Client: The target is the bacterial CRISPR protein Csm2: MPNGRHRGGHGGNRVGPGIPNPRPVRYYTDDGRLDPALVDELAQKRAEEFRALKSTQLRRFFDEVQAIRRQWELEAGKGKDPDEAFSEVRARFAMLKARGVYAKGRMRREIPDAFVQFLVDHVHAVKTARDFQAFLRHFEAVVAFHKYLARE

The starting minibinder is: DEFDEFYDFEELSEMAKEFIELVKKNISKDNLEDLFEIYSILRIAVFSFIANSDDDEEDEELFELMEKMREAVKEVKEKFAKQ

This is the structural model for those sequences.
């Protein structure tokens, strides 16, 4: 069936209208350690970029990520290795992008472009359970910095 | 692992204060990688606590300690940047 001259998968090199292209993300340094920028200057920069996002909106996405983490941990507790466990939550994790795009469509002035970009980048970049763990640490730091900025 | 441990406010506050004192007293060039790794681990633990906290006073104290840790680490980096 040679109808694959351009298959156009849902995960192809095309991004739908209003959805930004993902940017590269580095979770680990060459020596295998968590990139320290993820819990320092990069997390601060992300929080500043979507400072206008209300804390209640950020909390909804953070709470969903924490629910995904709990489901992943439950699957791993069944004896699956971490990547098998992550495969069970991969679709739920990918839905963060759809949720962000939908929220932007409904609340254009309240959802910064930078926040949609943040979700797009990480949904694309997280491939393994190890990437997911790095993302979890990064997002916790982003939430903490955003909370700090809200003091002003 | 150390990322899976849960620390309460008093433990984190004490760990941050101890880190600040460690940096002030006894840092050599040979210890820098260990210092920066400890700093990263401690930041992760503190941010995880703050992200899940509903206590503004505890959050405020931890942010102040984080700022002091950042300044202490900055001074160490500047000290050894000439070497």
């Amino acid at each position: 069936m040679p109808n694959g001259r351009h298959r156009g998968g849902h995960g192809g090199n095309r991004v739908g209208p209003g959805i930004p292209n993902p940017r590269p993300v580095r979770y680990y340094t060459d020596d295998g350690r968590l990139d320290p920028a993820l819990v320092d200057e990069l997390a601060q920069k992300r929080a500043e970029e979507f400072r206008a996002l209300k804390s209640t909106q950020l909390r909804r996405f953070f709470d969903e990520v924490q629910a995904i983490r709990r489901q992943w941990e439950l699957e791993a507790g069944k004896g699956k290795d971490p990547d098998e466990a992550f495969s069970e939550v991969r679709a739920r994790f990918a839905m963060l992008k759809a949720r962000g795009v939908y929220a932007k469509g409904r609340m254009r002035r309240e959802i910064p472009d930078a926040f949609v970009q943040f979700l797009v980048d990480h949904v694309h970049a997280v491939k393994t359970a190890r990437d997911f763990q790095a993302f979890l640490r990064h997002f916790e730091a982003v939430v903490a910095f955003h909370k700090y900025l809200a003091r002003e | 692992d150390e990322f899976d441990e849960f620390y309460d406010f008093e433990e984190l506050s004490e760990m941050a204060k101890e880190f600040i004192e460690l940096v002030k007293k006894n840092i050599s060039k040979d210890n820098l990688e260990d210092l920066f790794e400890i700093y990263s681990i401690l930041r992760i633990a503190v941010f995880s606590f703050i992200a899940n906290s509903d206590d503004d006073e505890e959050d405020e104290e931890l942010f102040e300690l984080m700022e002091k840790m950042r300044e202490a680490v900055k001074e160490v980096k500047e000290k050894f940047a000439k070497q």

Where do they meet?

Consultant: On a mostly helical site. Binder helix 2 covers a hydrophobic patch formed by target V39, A141, A144 and F145, while helix 3 reaches target K147, Y148 and R151. Target R33, D40 and E140 offer further polar contacts. All structures and outcomes here are computer predictions, with no binding measured.

Client: What do the binder mutations E37S, S48K and I50Y do together?

Consultant: They are predicted to diminish binding sharply. In the parent sequence, meaning the best design so far, E37 pairs with target R33, S48 hydrogen-bonds to target E140, and I50 rests against target A144. The variant has no reliable placement, and the blame cannot be divided.

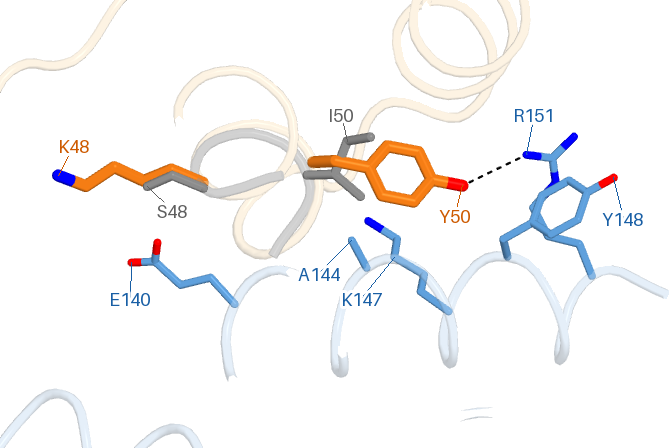
I50Y and S48K near target E140, A144, K147, Y148 and R151, with old side chains gray, new ones orange and target residues blue. The close-ups each come from a single predicted structure, whose polar contacts are dashed; the text follows the consensus of the predictions, so the two can differ.

Client: What about F47N alone?

Consultant: It underperforms badly in silico. F47, on helix 2, covers the hydrophobic patch, and with asparagine no convincing complex emerges. A small polar amide is probably a poor match for that greasy surface.

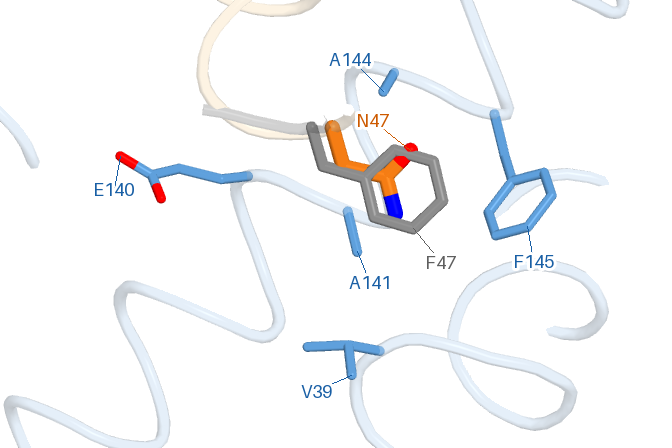
F47N overlaid on the parent's pose, facing target V39, A141, A144 and F145.

Client: And I38T?

Consultant: The predicted effect is neutral. Neither isoleucine nor threonine makes lasting contact with the target from this helix 2 position, and I38 stays.

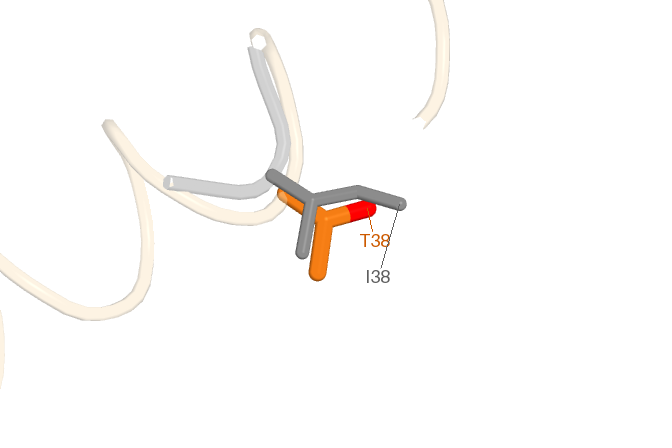
I38T, with no target residue close enough to show.

Client: How does the round with E37Q, R43S and D59A go?

Consultant: The predicted effect is strongly negative. These mutations remove the charges that pair with target R33, D40 and K147, respectively, and the binder's placement becomes uncertain. Losing the salt bridges together may be the cause, though none is shown to be essential alone.

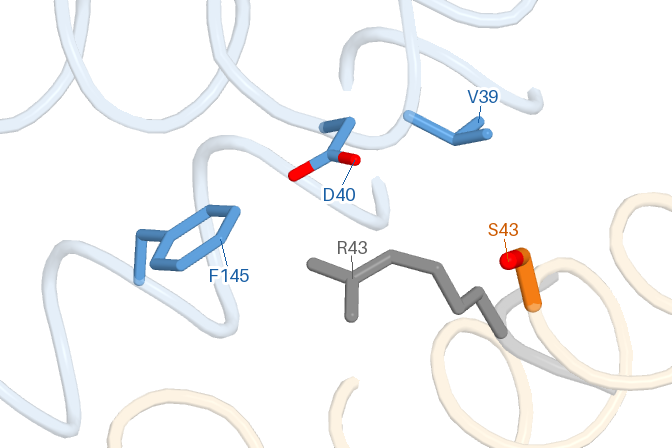
R43S overlaid on the parent's pose, near target V39, D40 and F145.

Client: What follows from Y39N, S48Y and E60M?

Consultant: The variant underperforms in silico. Binder position 39 loses a glancing contact with target D40. Y48 leans on target E140 without serine's hydrogen bond, and M60 trades a salt bridge to target R151 for packing against target Y148 and R151. New salt bridges elsewhere apparently fail to compensate.

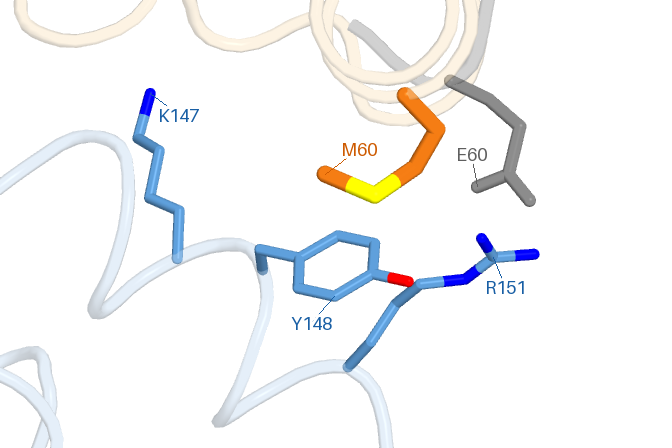
E60M beside target K147, Y148 and R151.

Client: What does F47L do?

Consultant: Predicted binding is about unchanged, so the parent sequence keeps F47. Leucine covers the same target residues as phenylalanine. Set beside the asparagine result, this suggests the position needs hydrophobic bulk but can do without a ring.

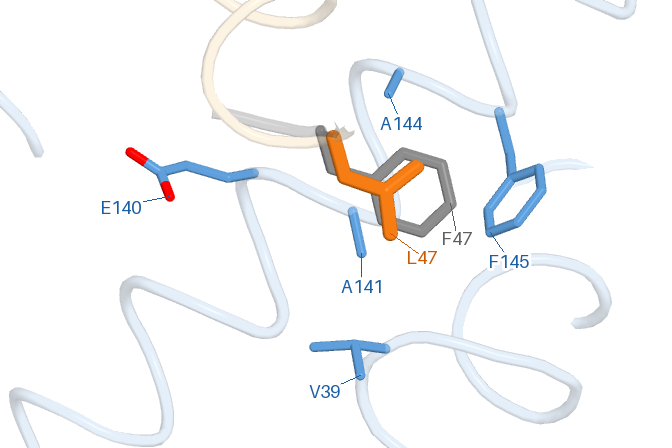
F47L facing target V39, A141, A144 and F145.

Client: And Y39L, R43L and N52L?

Consultant: They are predicted to diminish binding. R43 has a salt bridge to target D40 and a hydrogen bond to the backbone of target V39, whereas L43 only grazes both. L39 makes no lasting contact, L52 settles against target F62, and binder S48 loses its bond to target E140. Any of these changes could contribute.

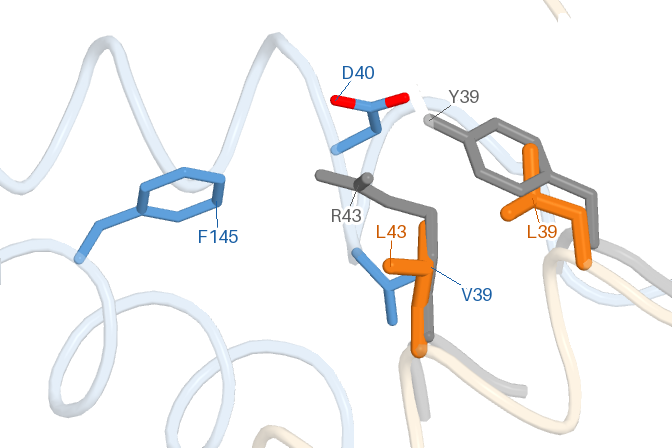
R43L and Y39L near target V39, D40 and F145.

Client: What about R43M by itself?

Consultant: It outperforms the starting design in silico and becomes the parent sequence. Methionine gives up arginine's interactions on helix 2 without forming stable ones of its own, so local contacts do not explain the gain. Elsewhere, binder E33 pairs with target R33, and binder F63 shifts from target A144 toward target K147 and R151. The interface may be settling differently.

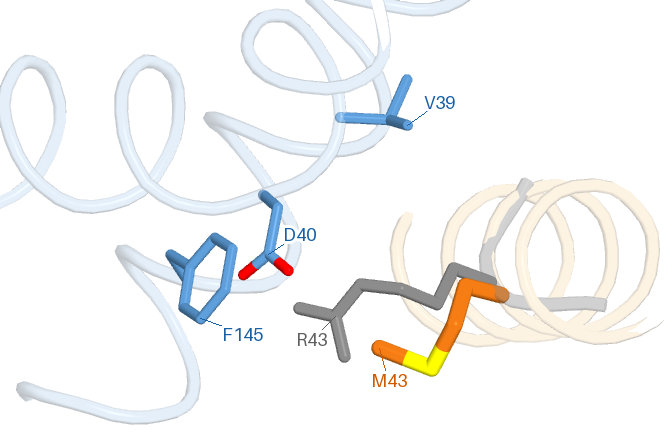
R43M near target V39, D40 and F145.

Client: How do D30E and K68E fare?

Consultant: They run level with the parent sequence in silico and are not kept. One lengthens an acid on helix 2 and the other reverses a charge on helix 3, but neither position engages the target consistently.

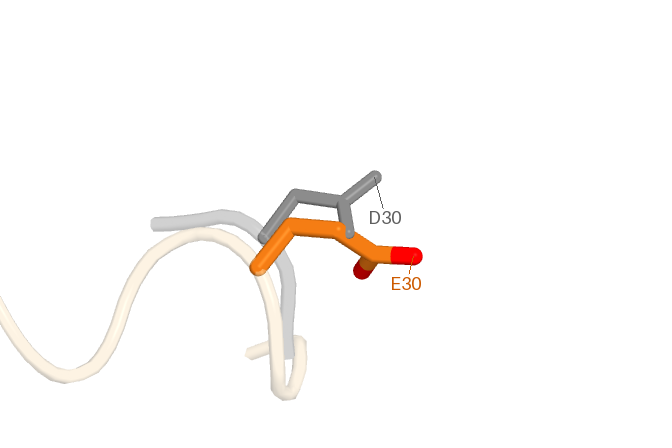
D30E, with no target residue within drawing range.

Client: And E60T?

Consultant: Its predicted effect is negative. On helix 3, glutamate lies against target R151 and forms a salt bridge, while the shorter, neutral threonine offers only a hydrogen bond. Binder D56 picks up that arginine, but binder M66 and E67 lose their packing on target Y148. Both reach and charge plausibly matter.

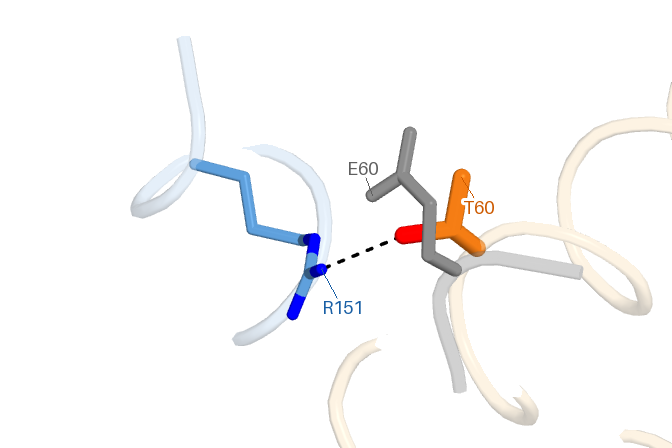
E60T beside target R151.

Client: What happens with S13A and F47L together?

Consultant: They are predicted to boost binding greatly, and both enter the parent sequence. In the outgoing parent, F47 touches target A141, A144 and F145; leucine also reaches target V39. Binder Y39 and M43 gain packing against target D40. Position 13, on helix 1, has no lasting target contact, though alanine may stabilize the helix. Since F47L is neutral in the starting design, the gain could reflect S13A, leucine's fit alongside M43, or both.

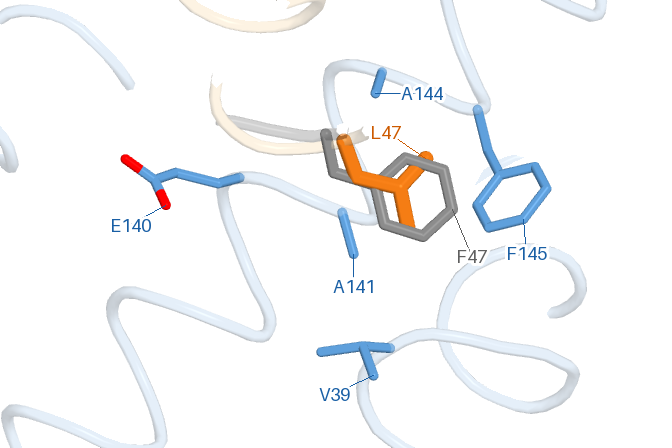
F47L among target V39, A141, A144 and F145.

Client: What does the I44V round show?

Consultant: Little predicted change, so I44 stays. The smaller valine on helix 2 keeps contact with target V39 and R137 but loses target L34, a contact that seems dispensable.

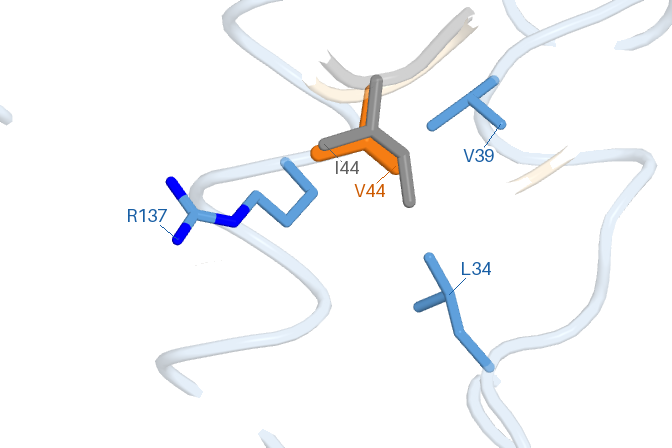
I44V near target L34, V39 and R137.

Client: And I50G with R70L?

Consultant: The pair underperforms severely in silico, leaving no dependable pose. Glycine removes the side chain lying against target A144 and K147 and may loosen helix 2. On helix 3, leucine cannot reproduce R70's salt bridge to target D40 or its hydrogen bond to target Q44. Either loss could be responsible.

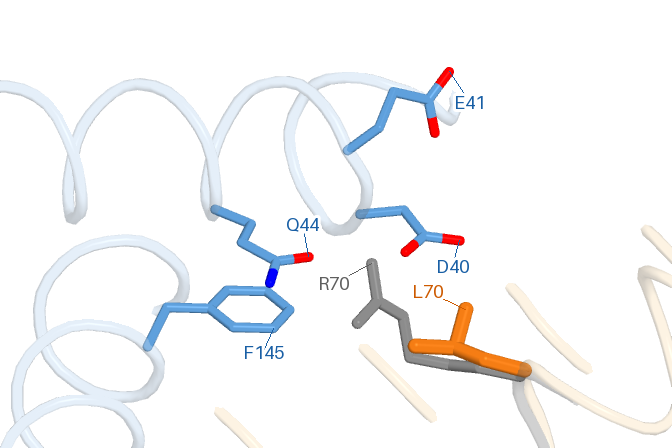
R70L overlaid on the parent's pose, near target D40, E41, Q44 and F145.

Client: How about I50K, E60D and E67A?

Consultant: The predicted effect is heavily negative, and the new contacts cannot be read reliably. Lysine would put a positive charge near target K147, aspartate shortens the acid reaching target R151, and alanine removes E67's hydrogen bond to target Y148. All are plausible causes, but none is isolated.

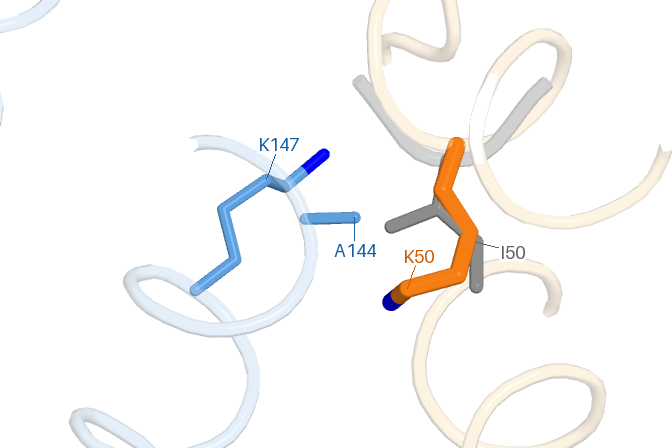
I50K overlaid on the parent's pose, beside target A144 and K147.

Client: What does F3Y do?

Consultant: It leaves predicted binding much the same and is not adopted in this round. This loop position touches target R137 in the starting design, but now neither ring holds a target contact. Binder M43 loses its packing on target D40 at no evident cost.

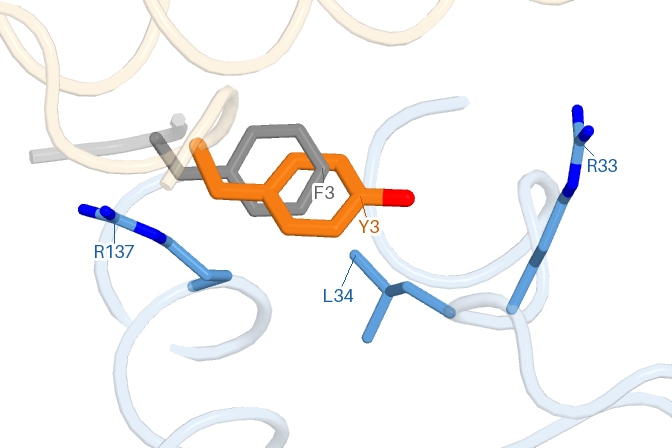
F3Y with target R33, L34 and R137.

Client: And F3Y combined with S40T and D59N?

Consultant: The predicted effect is positive, and all three carry forward. On helix 2, S40 only brushes target P36 and V39, whereas threonine, with its extra methyl, sits against the proline. N59 gives up the salt bridge to target K147, which gains a hydrogen bond to the backbone of binder A51. Y3 still has no lasting contact and is neutral alone, so the other mutations are likelier contributors, though their effects cannot be separated.

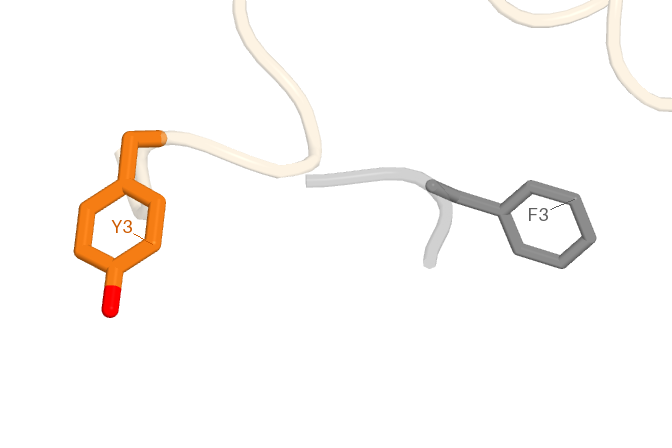
F3Y with the old binder overlaid on the new pose and no target residue near enough to show.

Client: Which design comes out best overall?

Consultant: The one carrying F3Y, S13A, S40T, R43M, F47L and D59N, which far outperforms the start in silico and has a confidently modelled interface: DEYDEFYDFEELAEMAKEFIELVKKNISKDNLEDLFEIYTILMIAVLSFIANSDDDEENEELFELMEKMREAVKEVKEKFAKQ

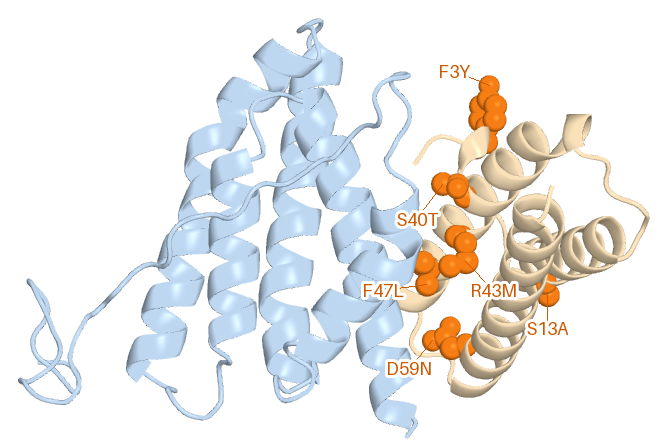
The final complex, with the target pale blue, the binder pale orange and side chains that differ from the start as orange spheres.

Client: So what does this target want from a binder?

Consultant: The predictions favor a hydrophobic face on helix 2. At its center, L47 covers target V39, A141, A144 and F145. Around it are isoleucine or valine at binder position 44, I50 against target A144, the small A51 against target F62 and V143, and T40 against target P36. At binder position 43, methionine is preferred to arginine despite the lost salt bridge.

At the edges, they favor complementary polar groups: binder E33 and E37 for target R33, binder S48 and N52 for target E140, binder E60 for target R151, and binder R70 for target D40 and Q44. Binder F63, M66 and E67 gather around target Y148.

Single mutations argue against asparagine at binder position 47 and threonine at 60. More tentatively, combined mutations argue against replacing I50 with glycine, lysine or tyrosine, enlarging S48, or removing several salt bridges at once.